# A nanobody against a dinitrogenase iron-molybdenum cofactor biosynthesis protein

The nanobody covered a helical surface of the dinitrogenase iron-molybdenum cofactor biosynthesis protein from Desulfonatronovibrio, where aromatic side chains lay beside polar and charged ones.

Target sequence: MAPFKNPENIRALVTVHDHNISPRFDHTLEVLIVEKSSDGRIVDRKNLLLSEPSAEEVCNIVQTESVRDVICGGLDEEFYQYLTWKKITVYDNIIGPVDSVLNAWQKNRLKQDKIFR

Starting nanobody: QVQLVESGGGLVQTGDSLRLSCAASGRDFSDYSMGWFRQAPGKERELVAAIQAFGGKTYYADFAKGRFTISRDNAKNMLYLRMSSLKPEDTAVYYCAASLGLHSKWRVSHVNYWGQGTQVTVSS

Predicted starting complex, target first:
């Protein structure tokens, strides 16, 4: 008898500007929270808007939304170290369209410092 | 959940020093950023000092710089505020505060747990 599977879904936070990864983490006004299943299918997505740019608030959303992976552009060392202390996988210095970047993330092929077209 | 209990307040004279303590009970004290706020009669509660969970970075309100020192002891689940060169305008109820979030400039809305407060009165 096969039990009901409840695979551990993985959530990513993506910093967004105009359909691209936001160039600077601390200048971000929009984040996208994406959840994928163990087979890589997107099972949920939601956009959150910030009232003002705040790297601290983005970090706090990571915690409140149970995010495992952060996908962003430029990221100051202070926040990189904080997120890694919280056991978050950080893909920083990403450049390109959100959809292209998410496709790579879904396939477990995303690496930091990548430029997408 | 964490519970916070302040102690060490009292009546002192201008120029005196005083050390406030905050005992935390509950799990995972080291995961919380900790802070001290104060509230004088008729005024809004204001940040005095904060110390981050990660890295121990400290922040001080302008009135506290050079006079107050925040510190924490994660092994004992304690937060401290050493206040020196006290002035009558430092008279207030002082509150221990804990936050799960990352904040350099704390606001009241950032606080997850508050202590009951301890009165500090500085006479001239």
């Amino acid at each position: 008898m096969a039990p009901f599977k409840n695979p551990e879904n993985i959530r990513a936070l993506v910093t967004v500007h105009d359909h691209n990864i936001s160039p600077r983490f601390d200048h971000t006004l929009e984040v996208l929270i994406v959840e994928k299943s163990s087979d890589g299918r997107i099972v949920d997505r939601k956009n959150l808007l910030l009232s003002e740019p705040s790297a601290e608030e983005v970090c706090n959303i990571v915690q409140t939304e149970s995010v495992r992976d952060v996908i962003c552009g430029g990221l100051d060392e202070e926040f990189y170290q904080y997120l890694t202390w919280k056991k978050i996988t950080v893909y920083d210095n990403i450049i390109g369209p959100v959809d292209s970047v998410l496709n790579a993330w879904q396939k477990n092929r995303l690496k930091q410092d990548k430029i997408f077209r | 959940q964490v519970q916070l209990v302040e102690s060490g307040g009292g009546l002192v004279q201008t120029g005196d020093s005083l050390r406030l303590s905050c005992a935390a009970s509950g799990r995972d004290f080291s995961d919380y950023s900790m802070g001290w706020f104060r509230q004088a009669p008729g005024k809004e509660r204001e940040l005095v000092a904060a110390i981050q969970a990660f890295g121990g970075k400290t922040y001080y309100a302008d009135f506290a710089k050079g006079r107050f020192t925040i510190s924490r002891d994660n092994a004992k689940n304690m937060l401290y505020l050493r206040m020196s060169s006290l002035k009558p305008e430092d008279t207030a109820v002082y509150y221990c505060a804990a936050s799960l979030g990352l904040h350099s400039k704390w606001r009241v809305s950032h606080v997850n747990y508050w202590g009951q407060g301890t009165q500090v009165t500085v006479s001239s």

Residues are numbered sequentially along each chain, without an antibody numbering scheme. All structures and outcomes were computed, so statements about binding describe predicted interface quality, untested by experiment.

At the start, the binder's CDR2 loop met the target's Glu78, Gln81, Tyr82 and Trp85. CDR3 lay along the target stretch from Glu56 to Gln63 and also reached Phe79 and Tyr82. Each variant was made from, and compared with, the best design so far, called the working design.

## CDR2 and CDR3 across the helices

The first variant changed leucine 102 to isoleucine in CDR3. The leucine rested against target Glu56, Cys59, Phe79 and Tyr82, and its backbone hydrogen-bonded to Asn60. Predicted affinity was about the same, and leucine stayed. Isoleucine kept the hydrogen bond and the packing with Glu56 and Tyr82, but not with Cys59 or Phe79. Binder Lys57 also lost its salt bridge to target Glu78.

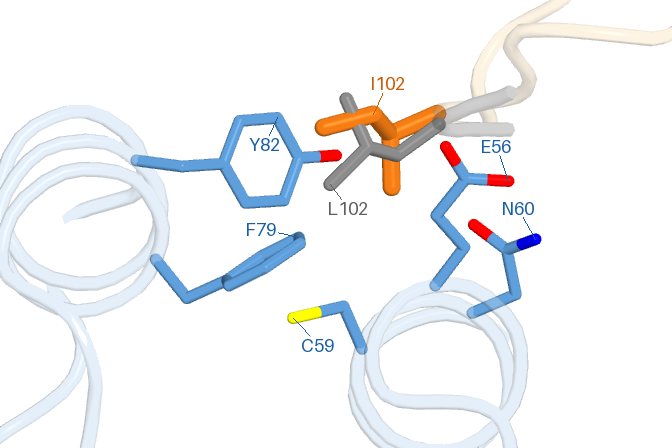
Leucine 102 to isoleucine, with the old side chain gray, the new one orange, and target Glu56, Cys59, Asn60, Phe79 and Tyr82 blue. Throughout, dashed lines are the polar contacts of just the one model drawn; a bond that most other predictions lack is treated as absent in the text.

Glycine 55 to phenylalanine in CDR2 came together with histidine 103 to tyrosine in CDR3. The glycine had no stable contact, and the histidine only grazed target Glu56 and Asn60. The pair came out ahead in the prediction and entered the working design. Phe55 lay against target Glu78, Phe79 and Tyr82, and Tyr103 against Asn60. This added packing probably outweighed the loss of binder Leu102's contact with Cys59 and binder Ser104's backbone hydrogen bond to Glu56, though neither mutation could be credited separately.

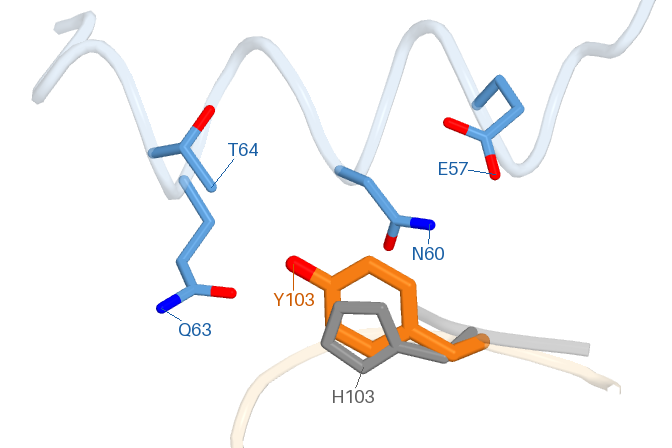
Histidine 103 to tyrosine near target Glu57, Asn60, Gln63 and Thr64, with the old binder laid onto the new pose.

Alanine 53 to arginine in CDR2 was paired with glycine 101 to threonine in CDR3. The old residues brushed target Trp85 and Asn60, respectively. Predicted affinity was far lower, and both mutations were dropped. The variant could not be placed reliably on the target. Either larger side chain may have crowded the interface.

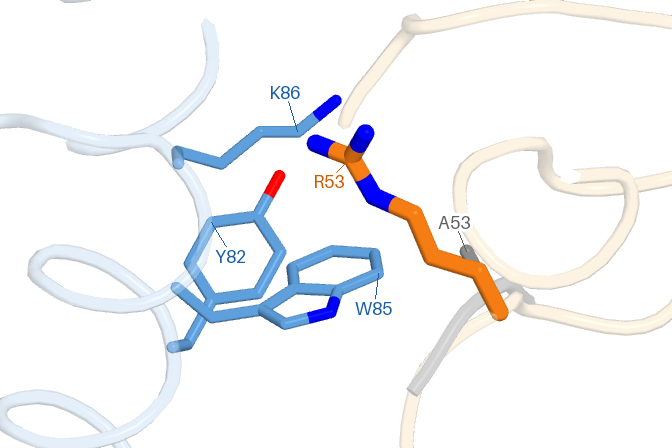
Alanine 53 to arginine near target Tyr82, Trp85 and Lys86, with the variant laid onto the earlier design's pose.

Another variant combined glycine 101 to proline with tyrosine 103 to histidine. Both old residues met target Asn60, the glycine only lightly. It came out far behind in the prediction and was discarded, with no dependable binding geometry. Proline restricts the backbone and may have bent CDR3, while histidine may have given up the tyrosine's packing.

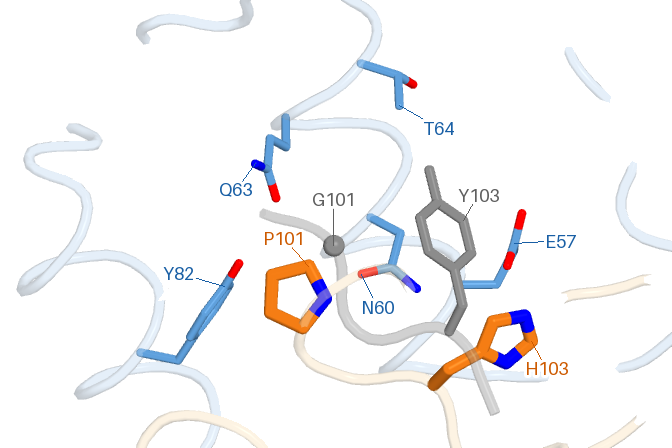
Tyrosine 103 to histidine and glycine 101 to proline, with target Glu57, Asn60, Gln63, Thr64 and Tyr82.

Phenylalanine 55 to threonine and tyrosine 103 to lysine replaced the ring on target Glu78, Phe79 and Tyr82 and the ring on Asn60. Predicted affinity was much lower, so both rings stayed. Thr55 scarcely reached target Glu78, and Lys103 only skimmed Glu56 and Asn60. Binder Asp31 gained a salt bridge to target Lys86, while binder Leu102 and Ser104 recovered their Cys59 packing and Glu56 backbone bond. These gains apparently could not replace the aromatic packing.

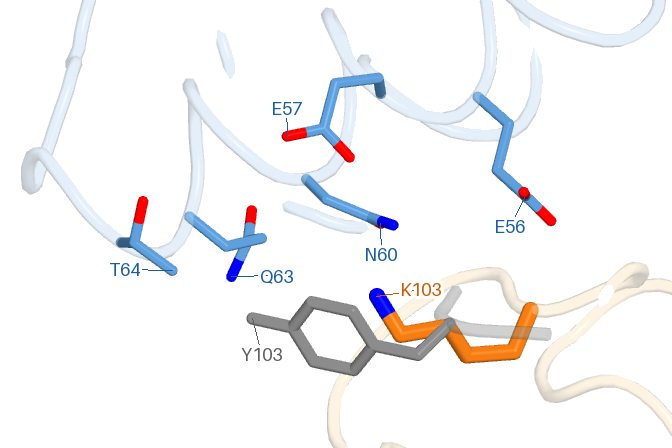
Tyrosine 103 to lysine among target Glu56, Glu57, Asn60, Gln63 and Thr64.

Next came phenylalanine 54 to alanine in CDR2, with tyrosine 103 to tryptophan. Phe54 sat against target Gln81, Tyr82 and Trp85, and Tyr103 against Asn60. The prediction put this variant far behind, and it was set aside. No trustworthy complex emerged. Alanine may have left a gap, tryptophan may have been too bulky, or both.

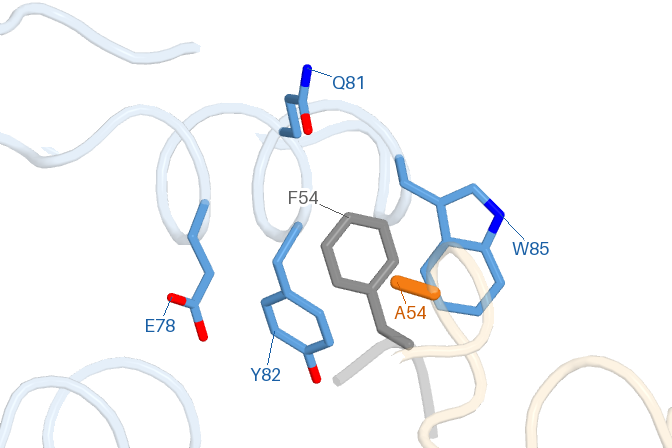
Phenylalanine 54 to alanine beside target Glu78, Gln81, Tyr82 and Trp85.

## Around the target's Glu56

Lysine 57 to histidine altered a CDR2 residue that had only marginal contact with target Glu56 in the working design. The prediction was essentially level, and lysine was retained. Histidine met Glu56 just as lightly, suggesting that the position contributed little in this setting.

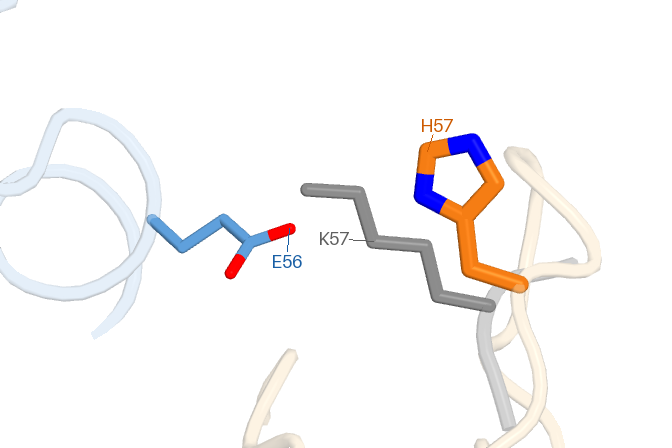
Lysine 57 to histidine next to target Glu56.

Leucine 102 to isoleucine was then tried again, now with Phe55 and Tyr103 present. Here the leucine lay against target Glu56 and Tyr82, with its backbone bonded to Asn60. Predicted affinity was higher, and Ile102 was carried forward. The contacts were unchanged and did not explain the gain. Isoleucine branches closer to the backbone, a shape that perhaps suited the altered interface. A mutation that was neutral earlier had become useful once its neighbours changed.

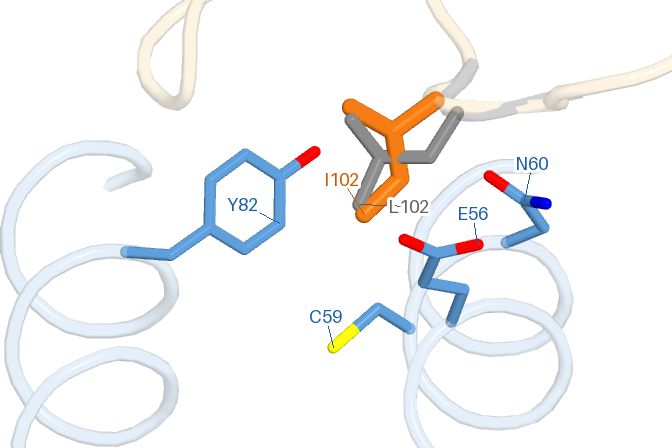
Leucine 102 to isoleucine with target Glu56, Cys59, Asn60 and Tyr82.

## Polar residues in the three loops

In CDR1, serine 30 to asparagine changed a residue that just reached target Trp85. Predicted affinity hardly moved, and serine remained. Asparagine made the same glancing contact, as might be expected at the rim of an interface.

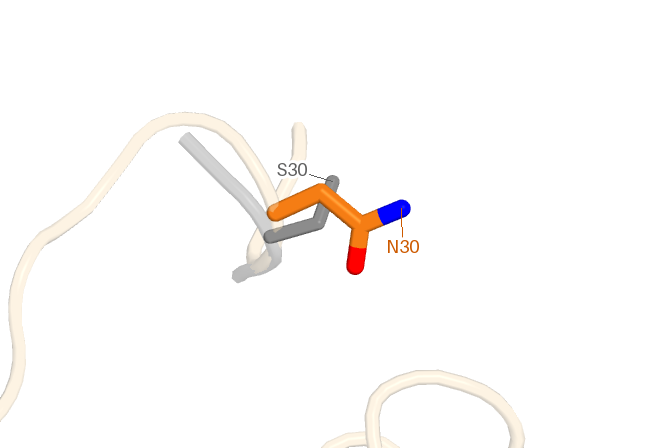
Serine 30 to asparagine, with no target residue close enough to be drawn.

Glutamine 52 to asparagine in CDR2 accompanied tyrosine 103 to threonine. The glutamine hydrogen-bonded to target Glu56, and the tyrosine covered Asn60. This variant fell far behind in the prediction and was not kept. Its position on the target was too uncertain to assign contacts. Both replacements were shorter, so either might have failed to reach its partner.

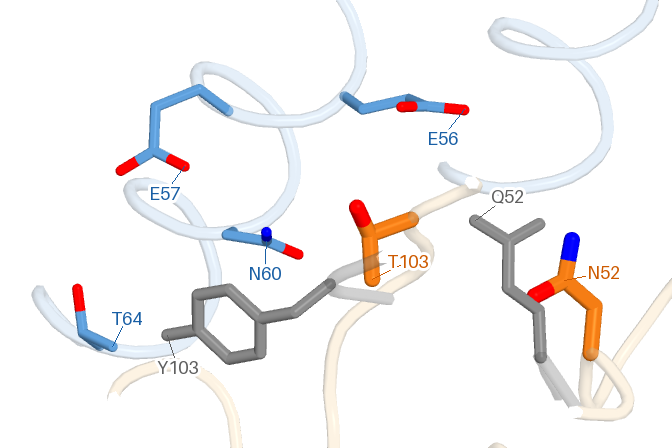
Tyrosine 103 to threonine and glutamine 52 to asparagine, with target Glu56, Glu57, Asn60 and Thr64.

Aspartate 31 to glutamine in CDR1 was combined with threonine 58 to isoleucine in CDR2. The aspartate lightly touched target Trp85 and Lys86, while the threonine had no lasting contact. With higher predicted affinity, this variant became the working design. Gln31 settled against Trp85 and formed a backbone hydrogen bond with Lys86, whereas Ile58 found no steady partner. Glutamine's longer reach offered a plausible explanation, but an indirect effect of Ile58 could not be excluded.

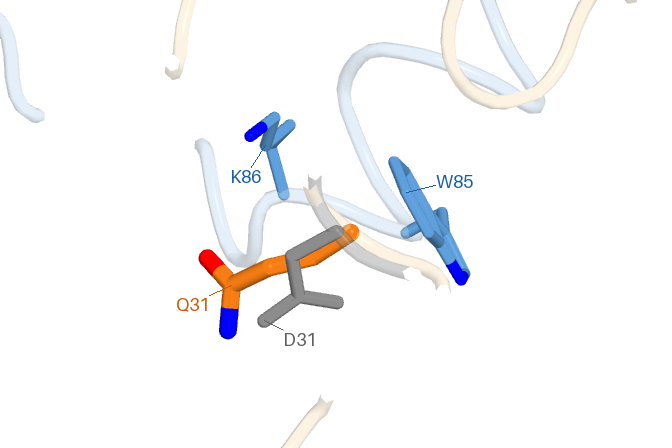
Aspartate 31 to glutamine beside target Trp85 and Lys86.

## The target's aromatic patch and Asn60

Phenylalanine 54 to tyrosine added a hydroxyl to the ring lying on target Gln81, Tyr82 and Trp85. The variant came out behind in the prediction, and phenylalanine stayed. Tyrosine touched the same residues, so the contacts gave no explanation. Its hydroxyl may have been partly buried without a hydrogen-bond partner.

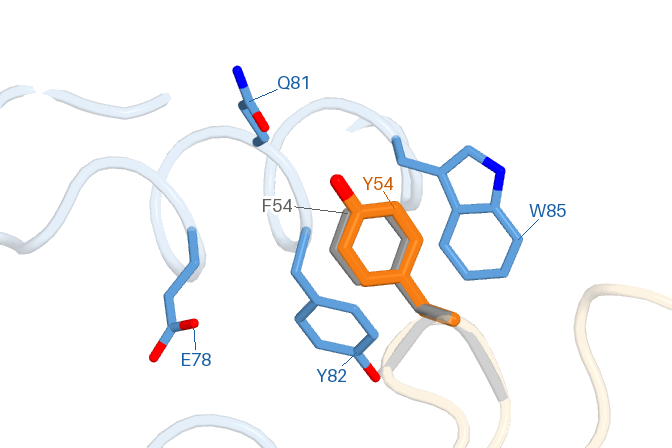
Phenylalanine 54 to tyrosine with target Glu78, Gln81, Tyr82 and Trp85.

Phenylalanine 55 to leucine exchanged the ring on target Glu78, Phe79 and Tyr82 for an aliphatic side chain. Predicted affinity was far lower, and the mutation was rejected. Leu55 merely grazed Glu78, and the interface rearranged. Binder Ala53 gained packing with Trp85, Lys57 a salt bridge to Glu78, and Leu100 a backbone hydrogen bond to Tyr82, but binder Gln52 and Ile102 lost their hydrogen bonds to Glu56 and Asn60. This single mutation isolated the value of Phe55 and suggested that hydrophobicity alone could not replace a broad, flat ring.

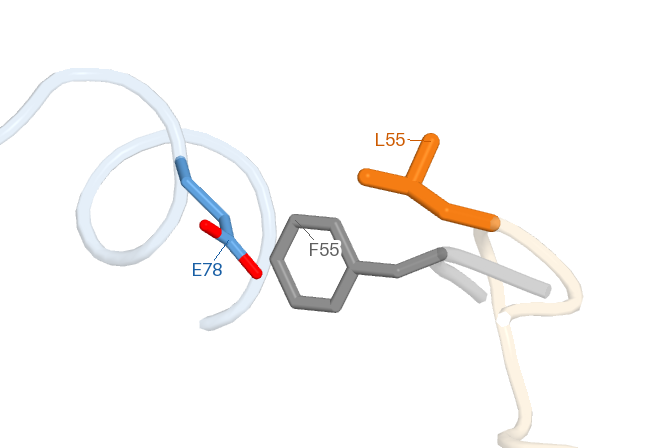
Phenylalanine 55 to leucine near target Glu78, with the old binder laid onto the new pose.

Phenylalanine 54 to glutamine was tried with isoleucine 102 to tyrosine. Phe54 contacted target Gln81, Tyr82 and Trp85, while Ile102 nestled against Glu56, Cys59 and Tyr82 and made its backbone bond to Asn60. The prediction left the pair far behind, and neither was adopted. No convincing bound arrangement was found. Losing the ring at 54 or forcing one in at 102 could each have disturbed the packing around Tyr82.

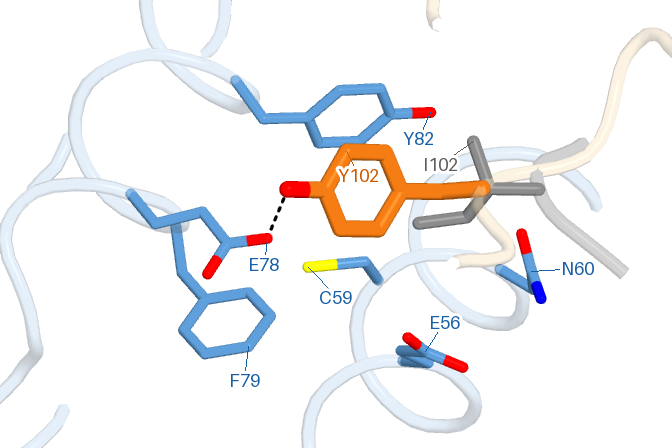
Isoleucine 102 to tyrosine among target Glu56, Cys59, Asn60, Glu78, Phe79 and Tyr82.

Tyrosine 103 to serine changed the residue resting on target Asn60. Predicted affinity was lower, so tyrosine was kept. Serine hydrogen-bonded to Asn60 instead, which was apparently worth less than the ring's packing, perhaps because water competes for such bonds.

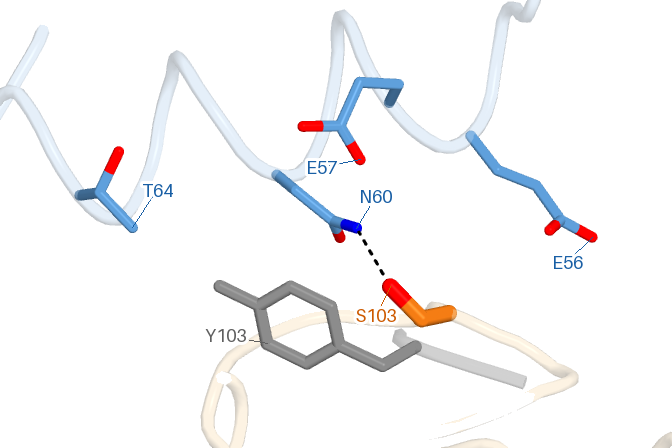
Tyrosine 103 to serine with target Glu56, Glu57, Asn60 and Thr64.

## The interface as a whole

The best design carried aspartate 31 to glutamine, glycine 55 to phenylalanine, threonine 58 to isoleucine, leucine 102 to isoleucine and histidine 103 to tyrosine. It came out far ahead of the start in the prediction, with moderate confidence in its modelled interface.

Final nanobody: QVQLVESGGGLVQTGDSLRLSCAASGRDFSQYSMGWFRQAPGKERELVAAIQAFFGKIYYADFAKGRFTISRDNAKNMLYLRMSSLKPEDTAVYYCAASLGIYSKWRVSHVNYWGQGTQVTVSS

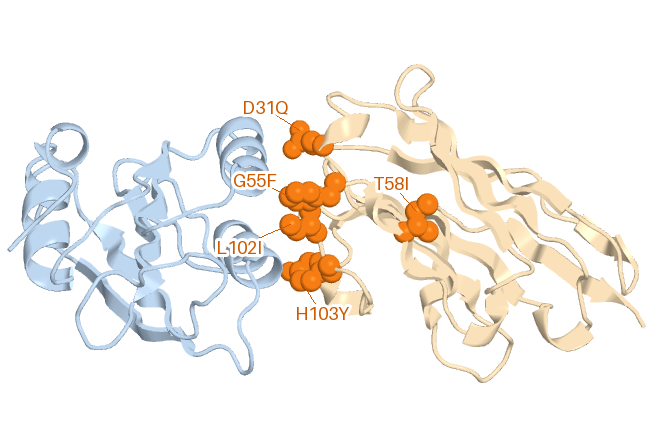
The final complex, with the target pale blue, the binder pale orange and the side chains that differ from the start as orange spheres.

The predictions favored phenylalanines at binder positions 54 and 55, together covering the target's Phe79, Tyr82 and Trp85. In CDR3 they favored a branched aliphatic residue at 102, preferably isoleucine once Phe55 and Tyr103 were present, and a tyrosine ring at 103 against target Asn60. Polar contacts surrounded this core. Binder Gln52 and Lys57 engaged target Glu56 through a hydrogen bond and a salt bridge, binder Gln31 lay against Trp85, and backbone hydrogen bonds linked binder Ile102 to Asn60 and both Gln31 and Leu100 to Lys86.

The predictions argued against adding a hydroxyl at 54, using leucine at 55 or shrinking 103 to serine. Larger residues at 53, 101 or 102 and a shorter one at 52 also looked best avoided, although that evidence came only from paired mutations.